# Editing a minibinder against a bacterial DUF1285 domain

This site asks a binder to bury greasy side chains among charged ones. The target, a bacterial DUF1285 domain-containing protein, presents phenylalanines, isoleucine and valine amid arginines, lysines and exposed loop backbone. Covering the nonpolar surface without stranding those polar groups is the job of a 67-residue minibinder.

Target sequence: MESELKEMIIPKEDALFWLDKNGVWHGENGKFEHPKIIRHFNASIKKDDMGYHLCQPREGFLEKVYFTYEDTALFVIDIIEEKDAQLTLLLSTREPLILEPGQLYTCNDNLYVQTPEHCIKFSQRALVKISAFLEDDGENLCLDLGGVLHEIPEKDVCNSGQ

Starting binder: QKMTKAELLKELKNIAGPGFTIEELMKIAMSGDDEEVEDEDAVFFKSEEDKEELVRKAREKVSGLRR

Computed backbone of the complex, before any changes:
């Protein structure tokens, strides 16, 4: 079904804010400090064929602002341990994502989830939390879920910047 | 605790309502505010030094470097 709302698009080169490699928003005069606006920016992140943007409904149209990001546009900000030896990842958008261990990889001492649509970086806090589930079997880094080890590969070239 | 859908929508309207562009919100975002939204990092990490130590240990585990 075709969209009924008109879109007002601001291209990436005209956006006055950007997202750094640690998931911190920056504007022209420094980093964001207002917690509710930060949460709103994070919750507004969407992706389409032209890339990641903030999408905000306005009076009768969608405001879409494409933005620059240093590493990834989405972050894992929390880990929720489920009853069935599963982990649910809380994303920076506040949306949940059930962790599929085969989607994990490391690069440059960071942990990422690669889904078909997104490369998602673990925030510092989420990395510390998930480290309680990480094991070294003598050769490989593994995720331990309920006693089952899942190998986590290391990549020499991070995919996030592509 | 958890906000109802109606409460969440009201909060968004108060900050990001139809009267504000994303650029206008960006300008307000750098002003700092004493709103009672809990900073989850500040709750989890006791200090900046604590954060640096915990993150360093987690990254060592991720990198596979051993001593």
């Amino acid at each position: 079904m075709e969209s009924e709302l008109k879109e007002m698009i601001i291209p990436k080169e005209d956006a006055l804010f950007w997202l750094d490699k640690n998931g911190v928003w920056h504007g022209e005069n420094g980093k964001f400090e207002h917690p509710k606006i930060i949460r709103h920016f994070n919750a507004s992140i969407k992706k389409d064929d032209m890339g990641y943007h903030l999408c905000q409904p306005r009076e009768g149209f969608l405001e879409k602002v494409y933005f620059t990001y240093e590493d990834t546009a989405l972050f894992v900000i929390d880990i929720i341990e489920e009853k069935d030896a599963q982990l649910t990842l809380l994303l920076s958008t506040r949306e949940p994502l059930i962790l599929e261990p085969g989607q994990l990889y490391t690069c440059n001492d960071n942990l990422y989830v690669q889904t078909p649509e997104h490369c998602i970086k673990f925030s510092q806090r989420a990395l510390v939390k998930i480290s309680a589930f990480l094991e070294d079997d003598g050769e490989n880094l593994c995720l331990d879920l309920g006693g089952v080890l899942h190998e986590i590969p290391e990549k020499d070239v991070c995919n996030s910047g592509q | 605790q958890k906000m109802t859908k109606a409460e969440l929508l009201k909060e968004l309207k108060n900050i990001a309502g139809p009267g504000f562009t994303i650029e206008e919100l960006m300008k307000i975002a750098m002003s700092g505010d004493d709103e009672e939204v809990e900073d989850e990092d500040a709750v989890f990490f006791k200090s900046e030094e604590d954060k640096e130590e915990l993150v360093r240990k987690a990254r060592e585990k991720v990198s596979g470097l051993r001593r």

Nothing here is measured: all structures and effects on binding come from a model. Each trial edits the binder and is compared with the working design, the best one up to that point.

## Trial 1: glycine 17 to serine, phenylalanine 20 to leucine, glutamate 24 to aspartate

The predicted interaction with the target benefits from these edits, and all three enter the working design. In the loop after helix 1, Gly17 only grazed target Arg58, whereas Ser17 hydrogen-bonds to the backbone of target Leu16 and rests against Leu16 and Phe17. Phe20 offered backbone hydrogen bonds to target Gln56 and Arg58; Leu20 instead nestles against target Phe17, Phe41 and Gln56, while binder Gly19 picks up a bond to Gln56. In helix 2, Asp24 forms a salt bridge to target Arg58 that Glu24 lacked. Each change is chemically plausible, but they arrive together and the pose shifts, so none can claim the credit.

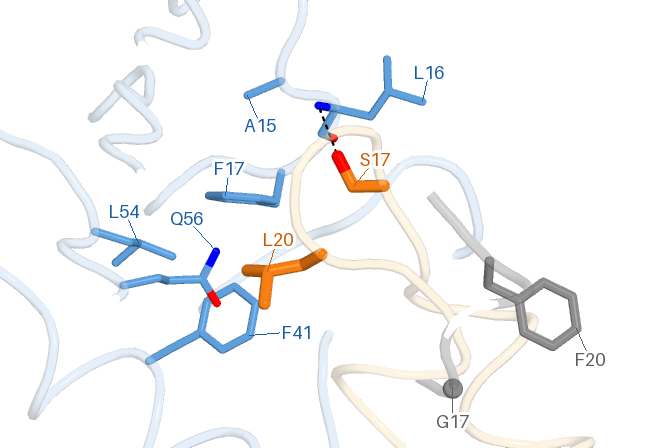
Phenylalanine 20 to leucine and glycine 17 to serine near target Leu16, Phe17, Phe41 and Gln56, with old side chains in gray (laid onto the new pose), new ones in orange and target residues in blue. Throughout, dashed lines are the polar contacts of just the one model drawn; the text follows the consensus of the predictions, so the two can differ.

## Trial 2: valine 55 to arginine

Grafting arginine onto position 55 greatly loosens the working design's predicted grip, so valine stays. In helix 4, Val55 sat against target Gln124, but Arg55 finds no lasting partner. The pose shifts, and binder Glu40 loses its salt bridges to target Arg94 and Arg125. A long, charged side chain probably cannot fit where the compact valine did.

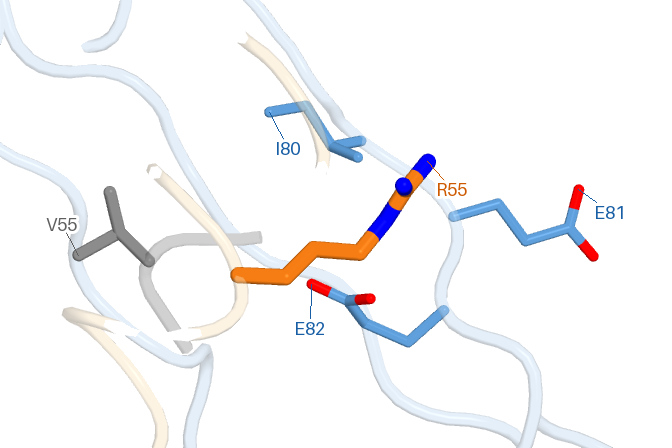
Valine 55 to arginine near target Ile80, Glu81 and Glu82, with the old binder laid onto the new pose.

## Trial 3: proline 18 to serine, leucine 25 to tyrosine, lysine 61 to phenylalanine

These edits sharply weaken predicted affinity and are dropped. The variant has no reliable pose, so only the old contacts offer clues. Pro18 lay against target Leu16, Leu25 covered target Ile37 and Phe41, and Lys61 hydrogen-bonded to the backbone of target Ser131 and Leu134. A looser loop, a crowded hydrophobic patch or the loss of lysine's donor group could each be responsible.

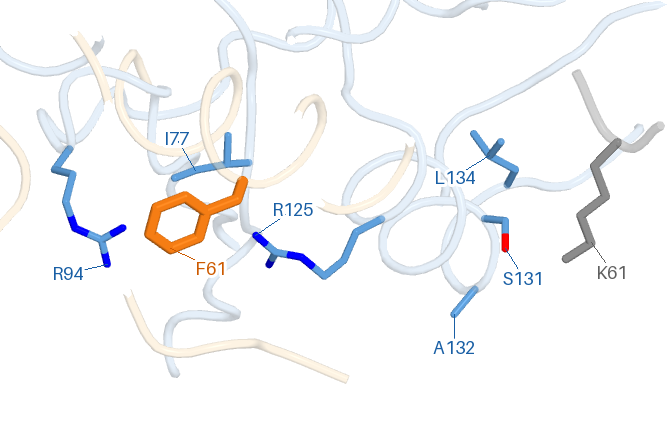
Lysine 61 to phenylalanine near target Ser131, Ala132 and Leu134, with the variant laid onto the earlier pose.

## Trial 4: glutamate 35 to aspartate, valine 55 to isoleucine

Predicted affinity is about retained with this pair, and the working design stands. Loop residue Glu35 only brushed target Lys36, and Asp35 makes no lasting contact. Ile55 keeps valine's contact with target Gln124, although binder Lys51 loses its hydrogen bond there. Position 55 seems to accept a slightly larger side chain that remains branched and nonpolar.

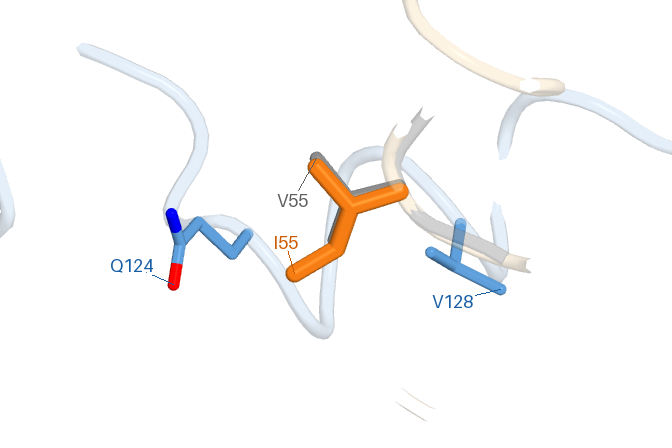
Valine 55 to isoleucine beside target Gln124 and Val128.

## Trial 5: leucine 12 to alanine, lysine 27 to arginine

The modelled interaction benefits, and both edits are carried forward. The local contacts do not explain why: Ala12 gives up leucine's contact with target Ile37, and Arg27 brings positive charge near target Arg58, where Lys27 had no partner. Elsewhere, binder Met3 gains contact with target His34, Asn14 a backbone hydrogen bond with target Asn29, and Ile15 contact with target Gly27. Helix 1 may be settling better against that target loop.

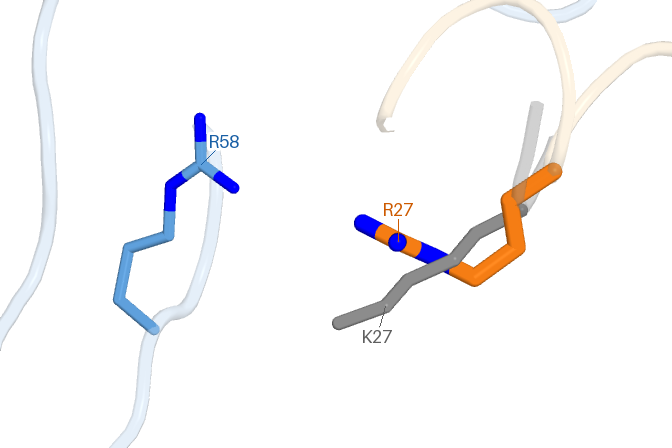
Lysine 27 to arginine beside target Arg58.

## Trial 6: glutamate 11 to arginine, leucine 20 to glutamate, glutamate 40 to threonine

Grafting on these edits loosens the predicted grip severely, and none is kept. Glu11 hydrogen-bonded to the backbone of target Glu33 and His34, which Arg11 fails to engage. Glu20 makes a backbone bond to target Gln56 but abandons leucine's contacts with target Phe17 and Phe41. In helix 3, Thr40 cannot replace glutamate's salt bridges to target Arg94 and Arg125. The pose also shifts, and the blame cannot be divided.

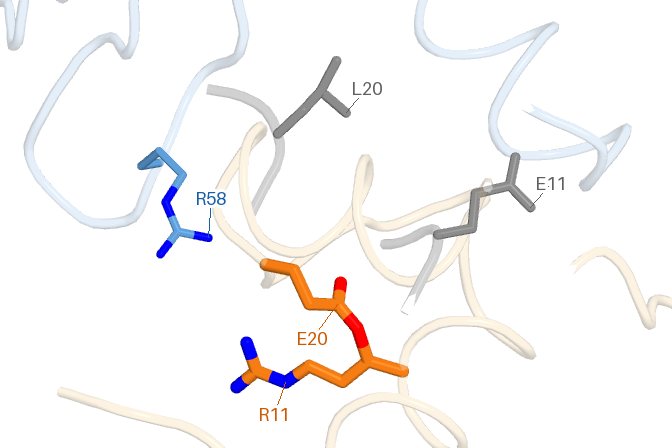
Leucine 20 to glutamate and glutamate 11 to arginine, with target Arg58 drawn and the old binder laid onto the new pose.

## Trial 7: methionine 30 to tyrosine

Tyrosine at position 30 leaves predicted affinity about as it is, and is not adopted. Neither side chain engages the target from this end of helix 2, so the ring apparently has nothing to cover.

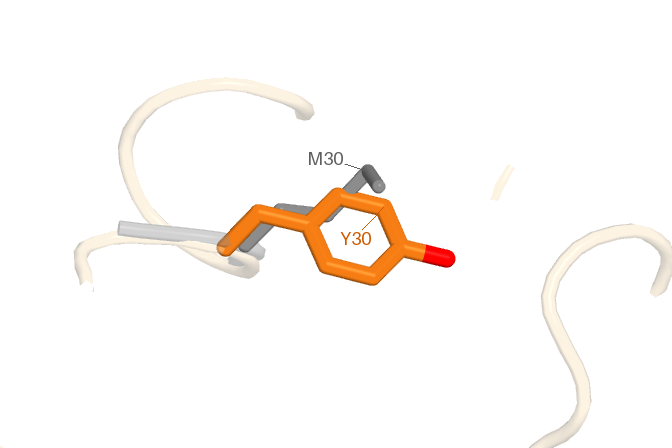
Methionine 30 to tyrosine, with no target residue close enough to draw.

## Trial 8: glycine 32 to proline

With proline at position 32, computed affinity is essentially retained, and glycine stays. Proline restricts a loop's backbone, but neither residue holds on to the target, and any stiffening brings no evident benefit.

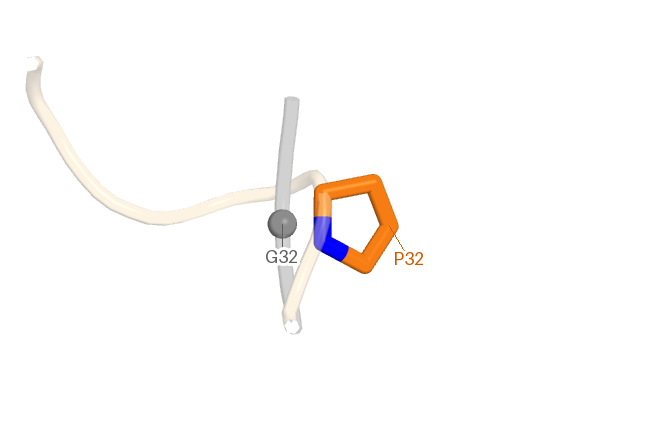
Glycine 32 to proline, with no target residue close enough to draw.

## Trial 9: isoleucine 15 to methionine, serine 17 to glycine

The predicted interaction suffers with this pair, which is discarded. Met15 still meets target Phe32 and Ile37 but loses isoleucine's contact with target Gly27. Gly17 forfeits serine's hydrogen bond to target Leu16 and its contacts with Leu16 and Phe17. Binder Asn14 also loses backbone bonds to target Glu28 and Asn29. This fits a useful role for Ser17, though the methionine could contribute to the loss.

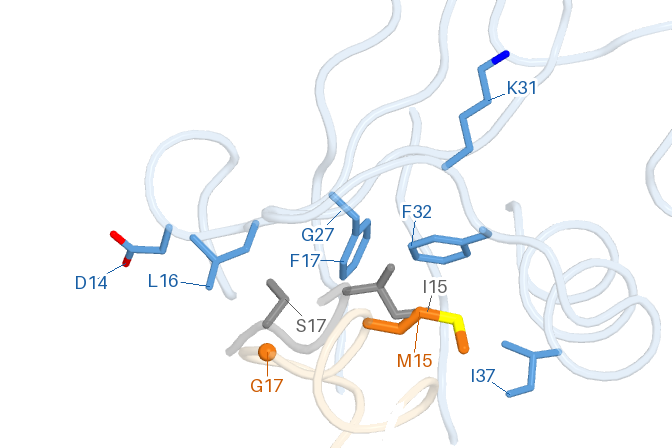
Isoleucine 15 to methionine and serine 17 to glycine near target Leu16, Phe17, Gly27, Phe32 and Ile37.

## Trial 10: arginine 66 to serine

Grafting serine onto position 66 improves the predicted grip, and it joins the working design. Neither residue at this tail position makes lasting contact with the target. The changes lie far away in helix 1, where Glu11 gains contact with target Phe32 and Asn14 with target Gly27, while other contacts lapse. The contacts offer no clear explanation.

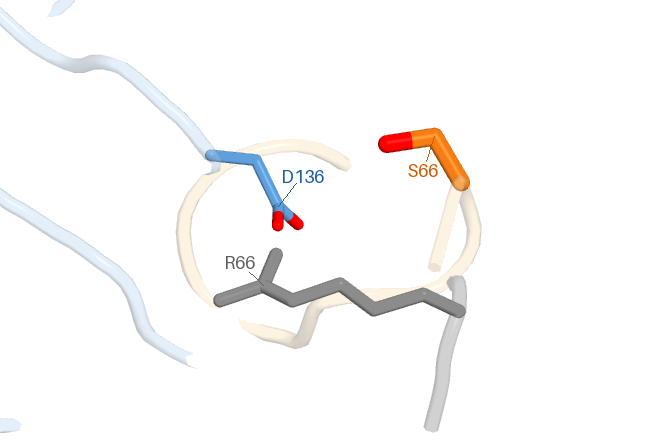
Arginine 66 to serine near target Asp136, with the old binder laid onto the new pose.

## Trial 11: alanine 42 to glutamate

Glutamate at position 42 leaves expected affinity much as it is, so alanine remains. Although nearby binder residues Glu40 and Asp41 pair with target Arg125, position 42 engages nothing in either form. Extra negative charge probably needs a partner within reach to help.

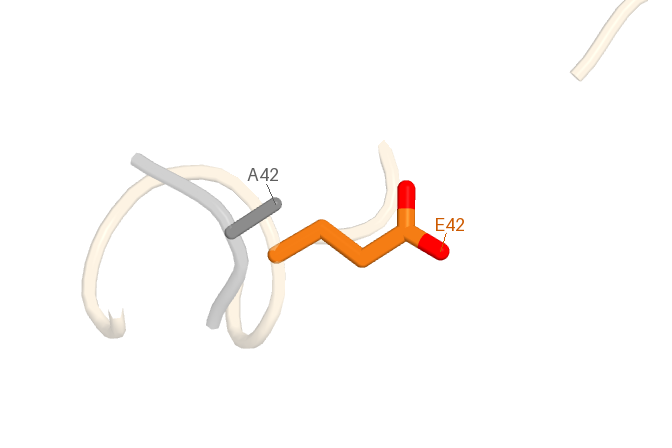
Alanine 42 to glutamate, with no target residue close enough to draw.

## Trial 12: arginine 67 to glutamine

Predicted affinity is roughly retained with glutamine at the last position, and the edit is not taken up. Arg67 formed a salt bridge with target Asp136, and Gln67 lets go entirely. An ion pair on a chain end may be worth little because it competes with water and costs flexibility.

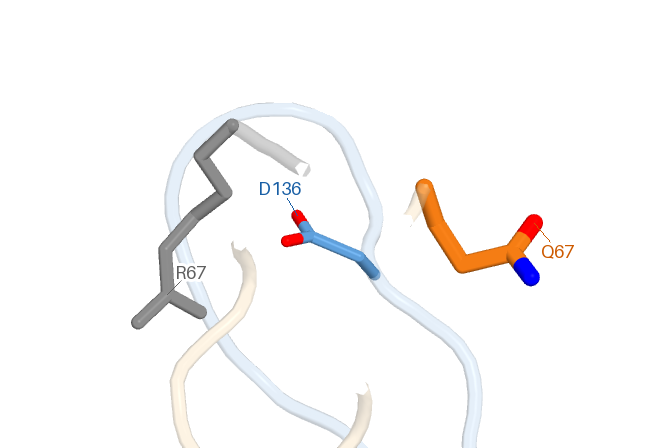
Arginine 67 to glutamine near target Asp136, with the old binder laid onto the new pose.

## Trial 13: threonine 21 to serine, glycine 32 to proline, glutamate 38 to valine

The modelled interaction is largely unaffected, and the working design stands. None of these loop positions engaged the target before, and afterward only Pro32 skims target Lys36. Binder Asp33 loses its backbone hydrogen bond to that lysine, with no evident net cost.

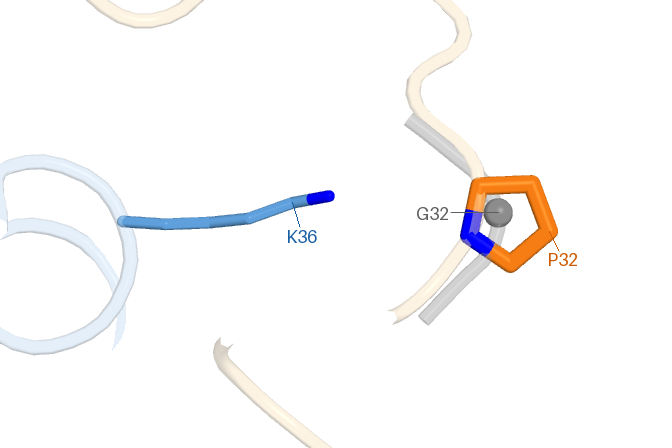
Glycine 32 to proline beside target Lys36.

## Trial 14: isoleucine 28 to aspartate, phenylalanine 45 to leucine

Grafting on this pair drastically loosens the predicted grip, and both are rejected. No trustworthy pose emerges. Previously, Ile28 in helix 2 lay against target Ile37 and His40, and Phe45, just after helix 3, covered target Arg125 and Val128. Aspartate would put charge against a greasy surface, while leucine offers less area than the ring. Either or both could explain the loss.

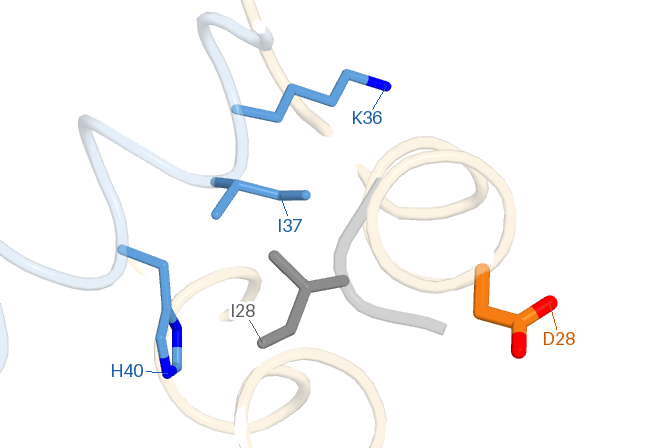
Isoleucine 28 to aspartate near target Lys36, Ile37 and His40, with the variant laid onto the earlier pose.

## Trial 15: methionine 30 to tyrosine, glycine 32 to proline

Together these edits weaken predicted affinity and are set aside, although each was neutral alone on an earlier working design. Neither original residue engaged the target; now Tyr30 just brushes target Lys36 and Pro32 stays clear. Binder Asn14 loses hydrogen bonds to the backbone of target Glu28 and Asn29, though it gains a backbone-to-backbone bond with Asn29. The cost may therefore be indirect.

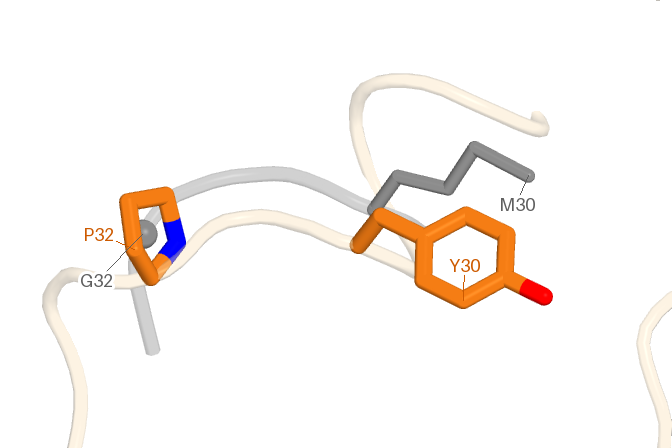
Methionine 30 to tyrosine and glycine 32 to proline, with no target residue close enough to draw.

## Trial 16: asparagine 14 to serine, glutamate 40 to threonine

Predicted affinity is diminished with this pair, so neither is kept. Asn14 hydrogen-bonded to the backbone of target Glu28, Asn29 and Gly30. Of those bonds, the shorter Ser14 keeps only the backbone-to-backbone link with Glu28. Thr40 again gives up the salt bridges to target Arg94 and Arg125. Both variants containing Thr40 fare badly in the model, but neither isolates it.

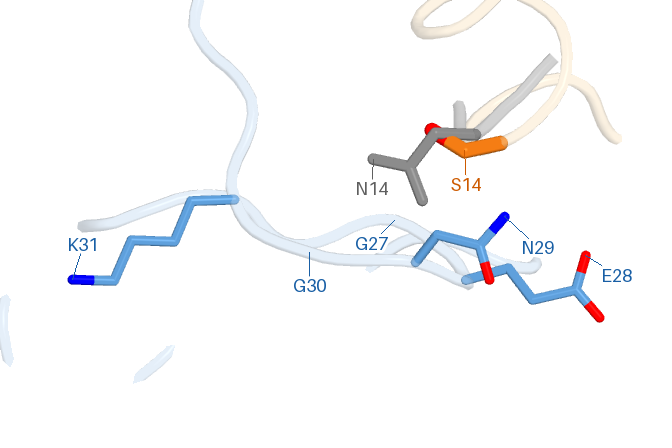
Asparagine 14 to serine beside the target loop from Gly27 to Lys31.

## Trial 17: glutamate 11 to aspartate

The predicted interaction suffers with aspartate at position 11, and glutamate stays. Asp11 still touches target Phe32 but loses the hydrogen bonds to the backbone of target Glu33 and His34, while remaining near Glu33's negative charge. Since charge is conserved and the side chain is one carbon shorter, reach is the likely issue.

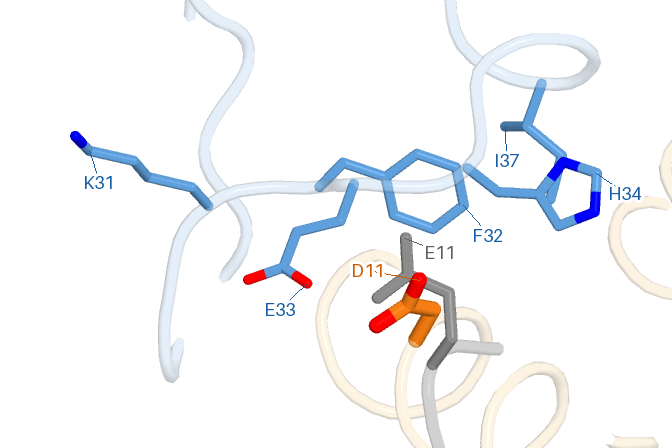
Glutamate 11 to aspartate beside target Phe32, Glu33 and His34.

## The final design and what the target wants

The best design is the one from trial 10, carrying Ala12, Ser17, Leu20, Asp24, Arg27 and Ser66. It is predicted to bind far better than the start, with a confidently modelled interface.

Final binder: QKMTKAELLKEAKNIASPGLTIEDLMRIAMSGDDEEVEDEDAVFFKSEEDKEELVRKAREKVSGLSR

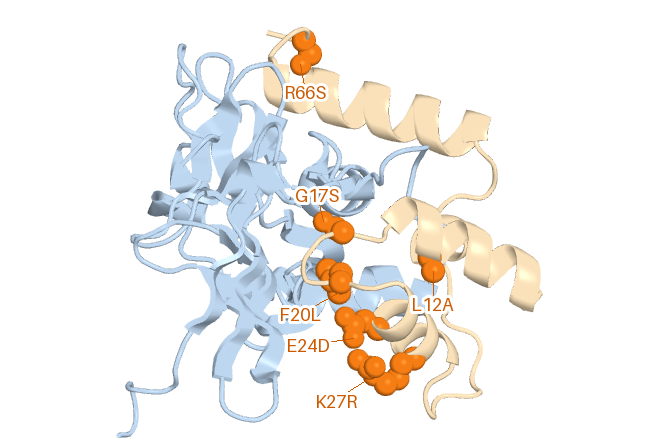
The final complex, with the target in pale blue, the binder in pale orange and side chains that differ from the start as orange spheres.

The predictions favor nonpolar coverage of two regions. Binder Ile15, Leu20, Leu25 and Ile28 cover the patch around target Phe17, Phe32, Ile37 and Phe41. Binder Phe44, Phe45, Leu54 and Ala58 surround target Val128, with a compact, branched residue at binder position 55 against target Gln124.

Around these, the predictions favor polar groups that reach their partners. Binder Glu11, Asn14, Ser17 and Lys61 bond to target backbone, Asp24 pairs with target Arg58, and Glu40 and Asp41 meet target Arg125. The clearest single-edit evidence is for glutamate's length at position 11 and against arginine at 55; most other preferences rest on contacts and grouped edits.

The modelled results argue against putting charge into the nonpolar contacts, shortening side chains that bond to target backbone, or assuming that neutral edits stay neutral together. Binder positions 42 and 67 look forgiving, while the nonpolar patches and their polar anchors are the parts to preserve.